# Mutating a nanobody against a VOC family protein

The target is a VOC family protein from Alphaproteobacteria.

Target sequence: MADHGTFHWNELSTTDVEGAKAFYSEVVGWSYDEMPNMSGGTYWIAKSGDAMAGGLMDMPEAAPAGTPPHWMSYLAIDDVDSAIAKVPGLGGTVLVEAFDIPNIGRMAVIQDPQGAVISLMTPAAQG

Starting nanobody, numbered sequentially along the chain: QVQLVESGGGLVRTGGSLRLSCAASGSISSESVTKWYRQAPGLQREWIATITSSGKTYYASSVEGRFTGSRENEETVYLYLNNLEPEDTAVYYCEVIGYRGIPNYWGQGTQVTVSS

Here is the predicted structure of the unmutated complex.
Amino acid sequence: MADHGTFHWNELSTTDVEGAKAFYSEVVGWSYDEMPNMSGGTYWIAKSGDAMAGGLMDMPEAAPAGTPPHWMSYLAIDDVDSAIAKVPGLGGTVLVEAFDIPNIGRMAVIQDPQGAVISLMTPAAQG
Amino acid sequence: QVQLVESGGGLVRTGGSLRLSCAASGSISSESVTKWYRQAPGLQREWIATITSSGKTYYASSVEGRFTGSRENEETVYLYLNNLEPEDTAVYYCEVIGYRGIPNYWGQGTQVTVSS
């Protein structure tokens, strides 16, 4: 479990997952495991040796046509609800309010006052 | 290329109400977020409300309880201004933040003037 305030995960949303897998295999030597189908698509876990390095997935339906492929970072946070409540008053923006992902955790997406976007996640308790 | 148009501003007496609208001229993301700001003469632009894609709302303390945001659809958001006071006089702007912050759009503003 990641500590509060540290990077928890990184994931790529892309228009060509197979092309991306081939590219990063060559550039960084990644291999991939397929995650079981959870939300209507294939999620790939990139690995460096046995270490999990990040995720790769298709561009979500919510993304408008022409949205560029991009990486999203996730910060671990003890209580995402209390954190995002502070965001508007500090000049940031809650882009996606907190919601539960079964067996994964509770996440939100925010934008800082300068425009950078990051996800926050309270990981699910195992058990 | 998306354009935002604010409308619904005007002259209103103290205690009156207005409905502002922010309408996009093209397709925008179902995850887009609309923010409202205002700028009174000689003051800095002030954030006043945020309406998320699901319709959840956040308000600055200066307007909470008097202003209400609502989402009509992906392209159109309203801001209801109730119990208006002269200090609410300002140009009101909307900003639309697209999917995960990309792209970002601004309107030209609509004037609200509250008279005694």

The structures and binding effects described here are computed rather than measured, so experiments might tell a different story.

1. The predicted outcome of I102F is no real change in binding to the target. Position 102 sits in the nanobody's CDR3 loop, where neither isoleucine nor the larger phenylalanine keeps a steady hold on the target. Over in CDR2, T52 and S54 lose their hydrogen bonds to target E97, while Y58 gains one. The starting nanobody remains the running best.

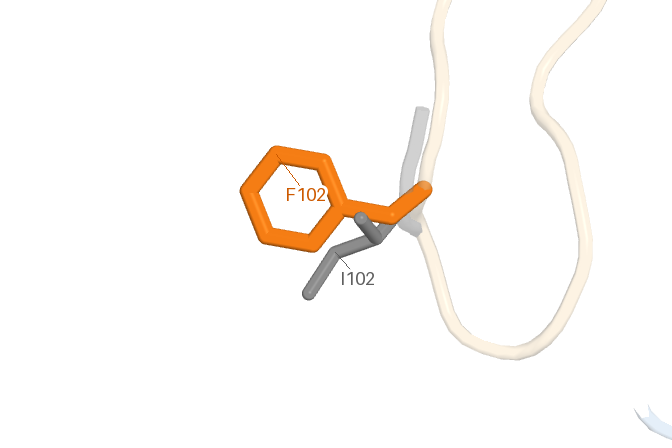
Close-up of I102F, with the old side chain in gray, the new one in orange, and no target residue (otherwise blue) near enough to draw. Only one of the repeated predictions is pictured each time, with dashes for its possible hydrogen bonds; the discussion ignores those that don't recur across predictions.

2. There is reason to expect that K56T makes binding to the target weaker. The CDR2 lysine lies against target E97, and threonine replaces that packing with a hydrogen bond to the same residue. A long, positive side chain beside a glutamate may be worth more than the new bond. Binder I102 also picks up contact with target P68, but K56 stays.

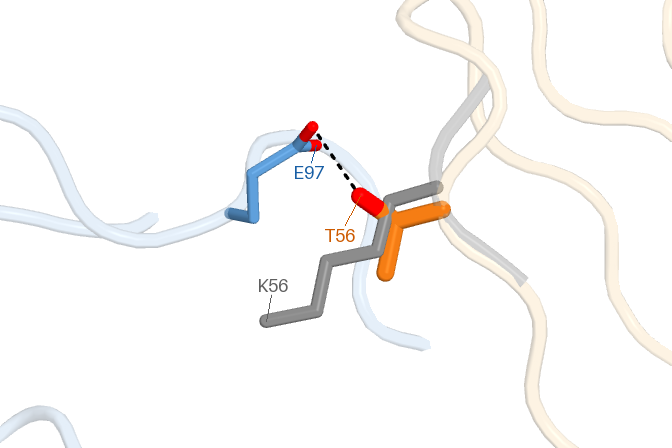
K56T beside target E97.

3. Binding-wise, the K35Q variant is predicted to be severely impaired. In the running best, K35 of CDR1 both hydrogen-bonds to target T93 and rests against it. With glutamine, the nanobody cannot be placed reliably on the target, so there are no new contacts to compare. Glutamine can also donate hydrogen bonds, which suggests that lysine's reach or charge is what counts.

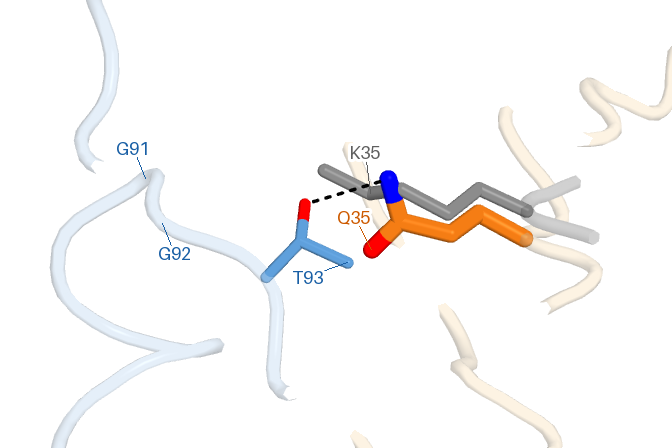
K35Q with target G91, G92 and T93.

4. R100S probably binds more loosely than the running best, according to the prediction. This CDR3 arginine leans on target M72 and V109, a reminder that a long charged side chain can also cover hydrophobic surface. Serine is presumably too short to do the same, although its modelled complex is too uncertain to confirm that. R100 is kept.

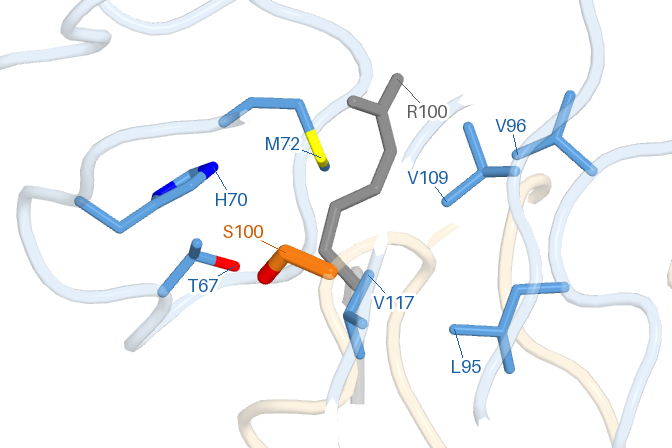
R100S among target residues including H70, M72 and V109.

5. The computed outcome of P103D is a gain in binding to the target. Neither proline nor aspartate makes lasting contact from this CDR3 position. Instead, neighboring I102 now settles against target P68 and H70, and binder T52 packs against target E97. The effect looks indirect: removing proline's backbone constraint may let the loop sit closer. P103D is carried forward in the new running best.

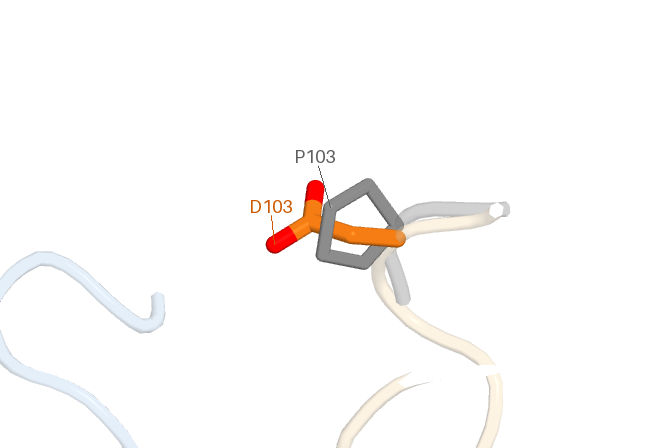
P103D, with no target residue close enough to be shown.

6. Y58N is expected to make binding neither stronger nor weaker. In the running best, this CDR2 tyrosine covers target P88 and V94 and hydrogen-bonds to target E97, whereas asparagine keeps only P88. Binder E31, K35 and W47 also lose some packing, but new contacts form from binder E31, I97 and Y99 to target V96, Q111 and H70, respectively. These shifts may cancel out, and Y58 is retained.

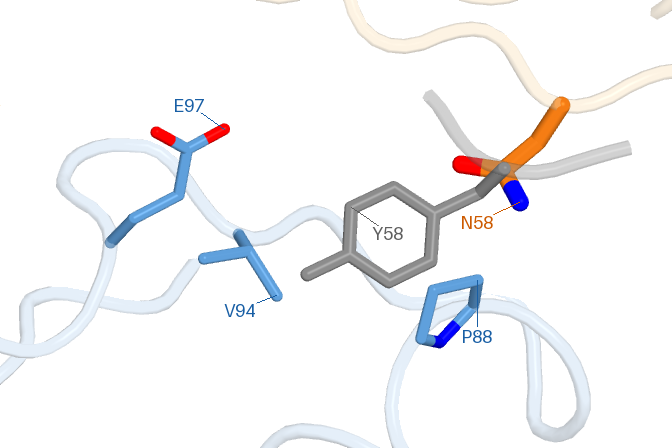
Y58N with target P88, V94 and E97.

7. In terms of modelled binding, the I97P variant is impaired. The CDR3 isoleucine spans T93 and L95 on a target strand, while proline reaches only L95. Binder E31 also slips away from target A62. A branched hydrophobic side chain seems to cover this strand better than proline's compact ring, which may strain the backbone too. The mutation is dropped.

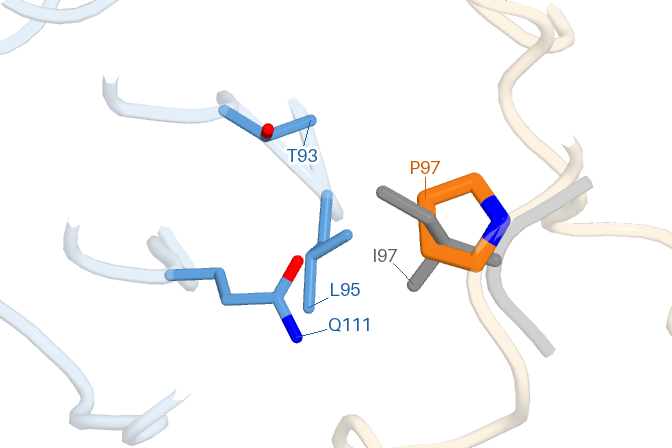
I97P with target T93, L95 and Q111.

8. In predicted binding, S53L is probably indistinguishable from the running best. The CDR2 serine only grazes target L95, and leucine finds no stable partner despite its larger hydrophobic surface. Elsewhere, binder R100 trades its contact with target V109 for packing and a hydrogen bond with target H70. Extra bulk at position 53 appears to offer little, so serine stays.

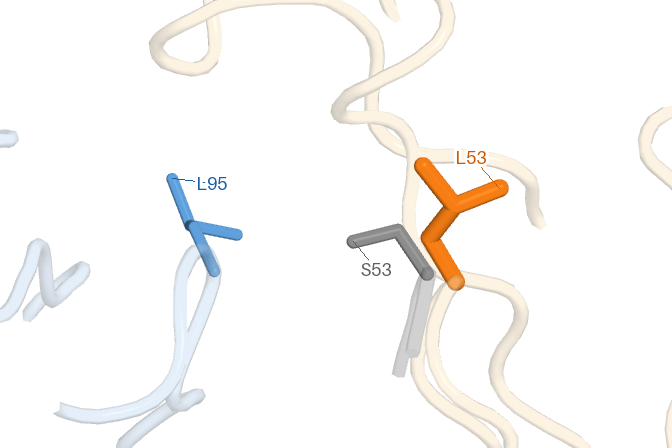
S53L near target L95.

9. The predicted outcome of G101R is a large loss of binding to the target. This CDR3 glycine sits just within reach of target L95, Q111 and V117, and with arginine no trustworthy binding arrangement emerges. One plausible reading is that the loop passes too close to the target to fit a big side chain. Glycine is kept.

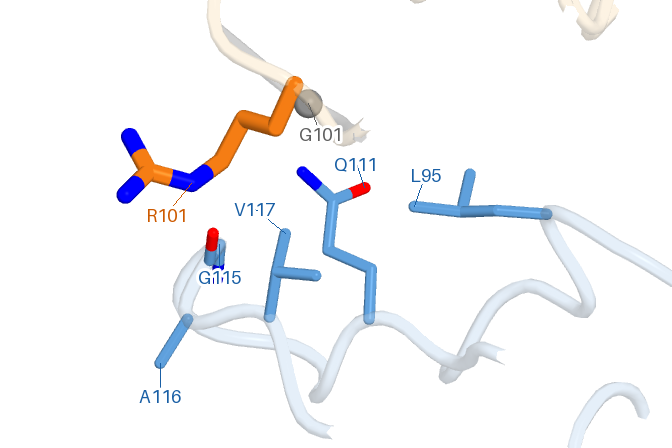
G101R among target residues including L95, Q111 and V117.

10. There is reason to expect that S54H leaves binding about where it is. The CDR2 serine makes only glancing contact with target E97 in the running best, whereas histidine both hydrogen-bonds to that glutamate and packs against it. The richer contacts do not explain the flat result, and the mutation is not carried forward.

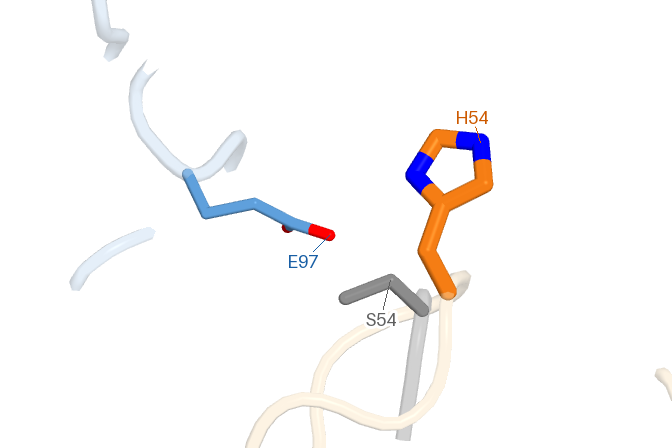
S54H beside target E97.

11. Binding-wise, the Y99P variant is computed to be badly impaired. The CDR3 tyrosine lies across A62, A63 and P64 in a target loop, and proline holds on to P64 alone. Binder S29 and E31 lose their grip on target A62, and binder T52 stops packing against target E97. New contacts from binder V33, W47 and R100 evidently do not compensate. The broad aromatic ring probably anchors the nanobody on this loop, and it stays.

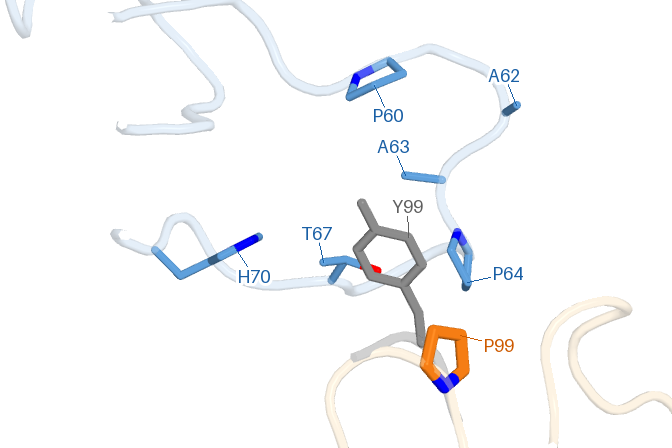
Y99P with target residues including A62, A63, P64 and T67.

12. I102F, now made alongside P103D, is predicted to bind more tightly than the running best. Isoleucine already touches target P68 and H70 here, and phenylalanine keeps both while extending to target T67. Binder R100 leaves target V109 to pack against and hydrogen-bond with target H70. The same mutation makes no real difference in design 1, so P103D seems to position CDR3 where the larger ring can be useful. P103D+I102F becomes the running best.

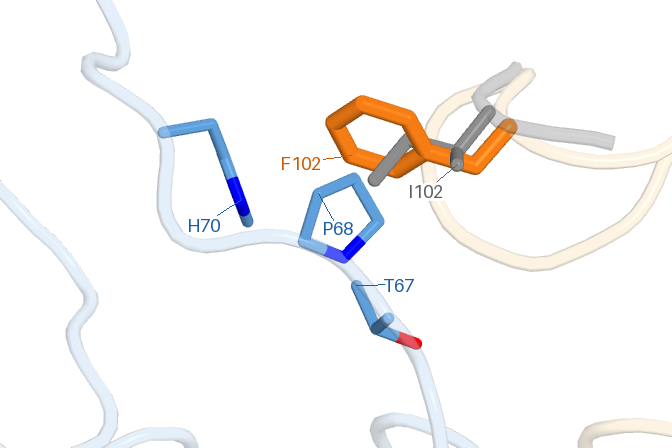
I102F with target T67, P68 and H70.

13. The modelled outcome of Y99N is a steep loss of binding to the target. Tyrosine now covers target A62, A63, P64 and T67, while asparagine contacts only T67, albeit with a hydrogen bond. Next door, binder R100 loses its hold on target H70 and M72. Together with Y99P, this suggests that the site needs a wide packing surface that small residues cannot supply. Y99 remains.

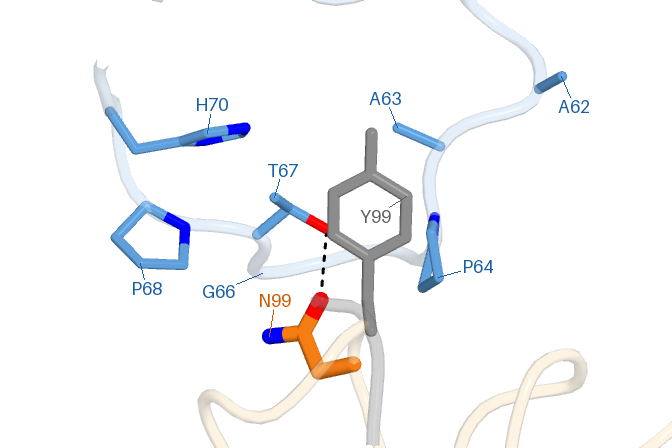
Y99N with target residues including A62, A63, P64 and T67.

14. G101E can be expected to make binding much weaker. Where glycine merely brushes target L95, Q111 and V117, glutamate forms a hydrogen bond to Q111, but binder R100 stops packing against target H70. Since both a positive and a negative replacement fare poorly, the likelier problem is bulk or backbone shape rather than the sign of the charge. The running best is unchanged.

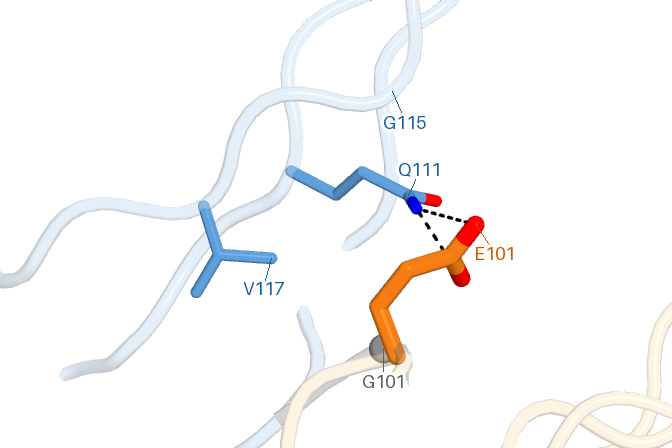
G101E with target Q111, G115 and V117.

15. In predicted binding, the G101P variant is heavily impaired. Glycine's light contact with target L95, Q111 and V117 gives way to a complex too uncertain to interpret. Proline is uncharged and fairly small, but it still adds bulk and restricts the backbone. Like arginine and glutamate, it may deny the loop a close approach or a turn that glycine allows, so it is set aside.

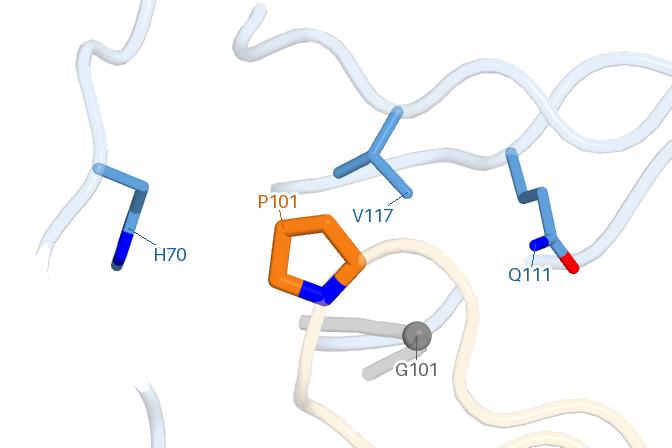
G101P with target H70, Q111 and V117.

16. The prediction flags F102P as probably far looser than the running best. Phenylalanine rests on target T67, P68 and H70, while the proline variant has no dependable placement on the target. Losing the aromatic surface and stiffening CDR3 could both contribute, and this mutation cannot separate the two. F102 is kept.

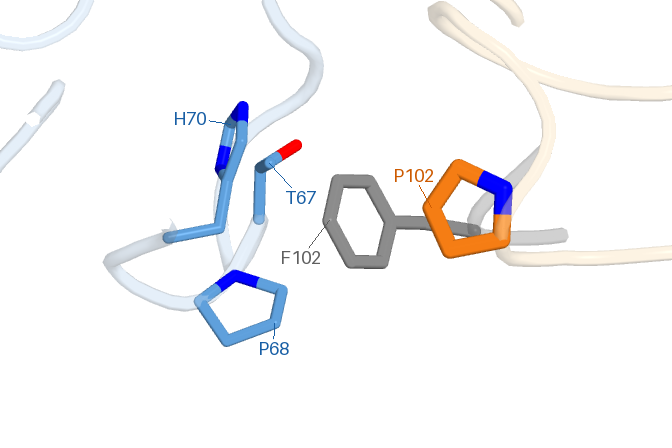
F102P with target T67, P68 and H70.

17. The expected outcome of S30R is no real change in binding to the target. The CDR1 serine only skims target A62, and arginine makes no persistent contact at all. The longer side chain probably points into solvent at the edge of the interface, so the running best stays as it is.

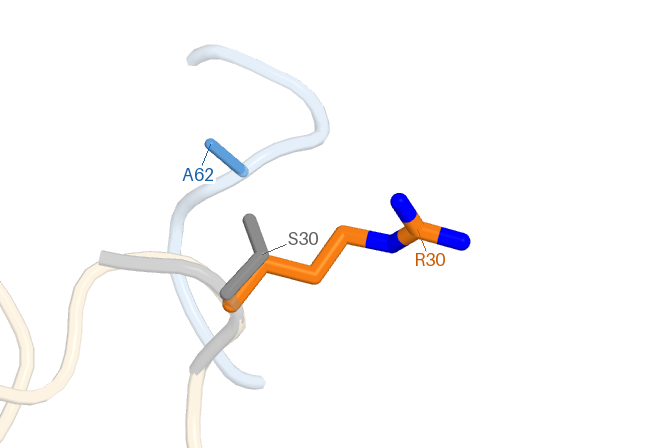
S30R near target A62.

The best design overall is I102F+P103D, which is predicted to bind far better than the starting nanobody, though its modelled interface carries only moderate confidence.

Final sequence: QVQLVESGGGLVRTGGSLRLSCAASGSISSESVTKWYRQAPGLQREWIATITSSGKTYYASSVEGRFTGSRENEETVYLYLNNLEPEDTAVYYCEVIGYRGFDNYWGQGTQVTVSS

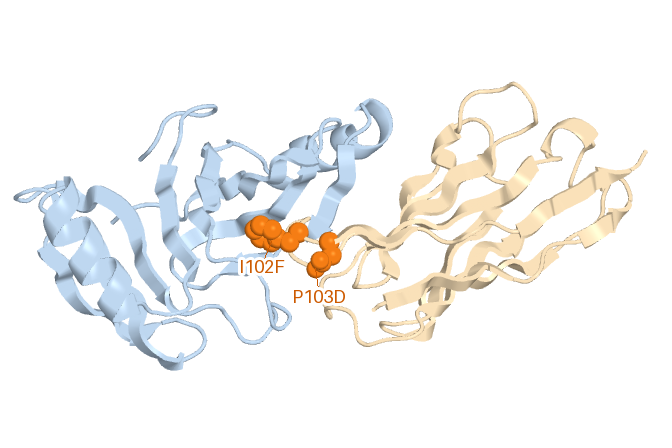
The whole final complex, with the target in pale blue, the nanobody in pale orange, and the side chains of I102F+P103D as orange spheres.

So what does this target want from a binder? The predictions favor a CDR3 that lays large side chains across it. Binder Y99 supplies an aromatic ring for target A62, A63, P64 and T67, and binder F102 supplies another for target T67, P68 and H70. That second ring helps only once binder P103 has become aspartate, so a neutral mutation can be worth revisiting after a neighbor changes. The long arginine at binder position 100 reaches target H70 and M72, while the branched, hydrophobic isoleucine at 97 covers target T93 and L95. Position 101 does best as glycine, despite hardly contacting anything.

Outside CDR3, the predictions favor lysine at binder position 35, bonded to target T93, and at 56, beside target E97. Binder S29, V33, W47 and T52 also make contact, but their preferences are untested. Positions 30, 53, 54 and 58 each tolerate the one replacement tried, without a predicted gain.

The predictions argue against shrinking Y99 or R100, adding a side chain at 101, or placing proline at 97, 99, 101 or 102. They also give little reason to chase a hydrogen bond for its own sake: K56T, S54H, Y99N and G101E each create one, and none improves predicted binding.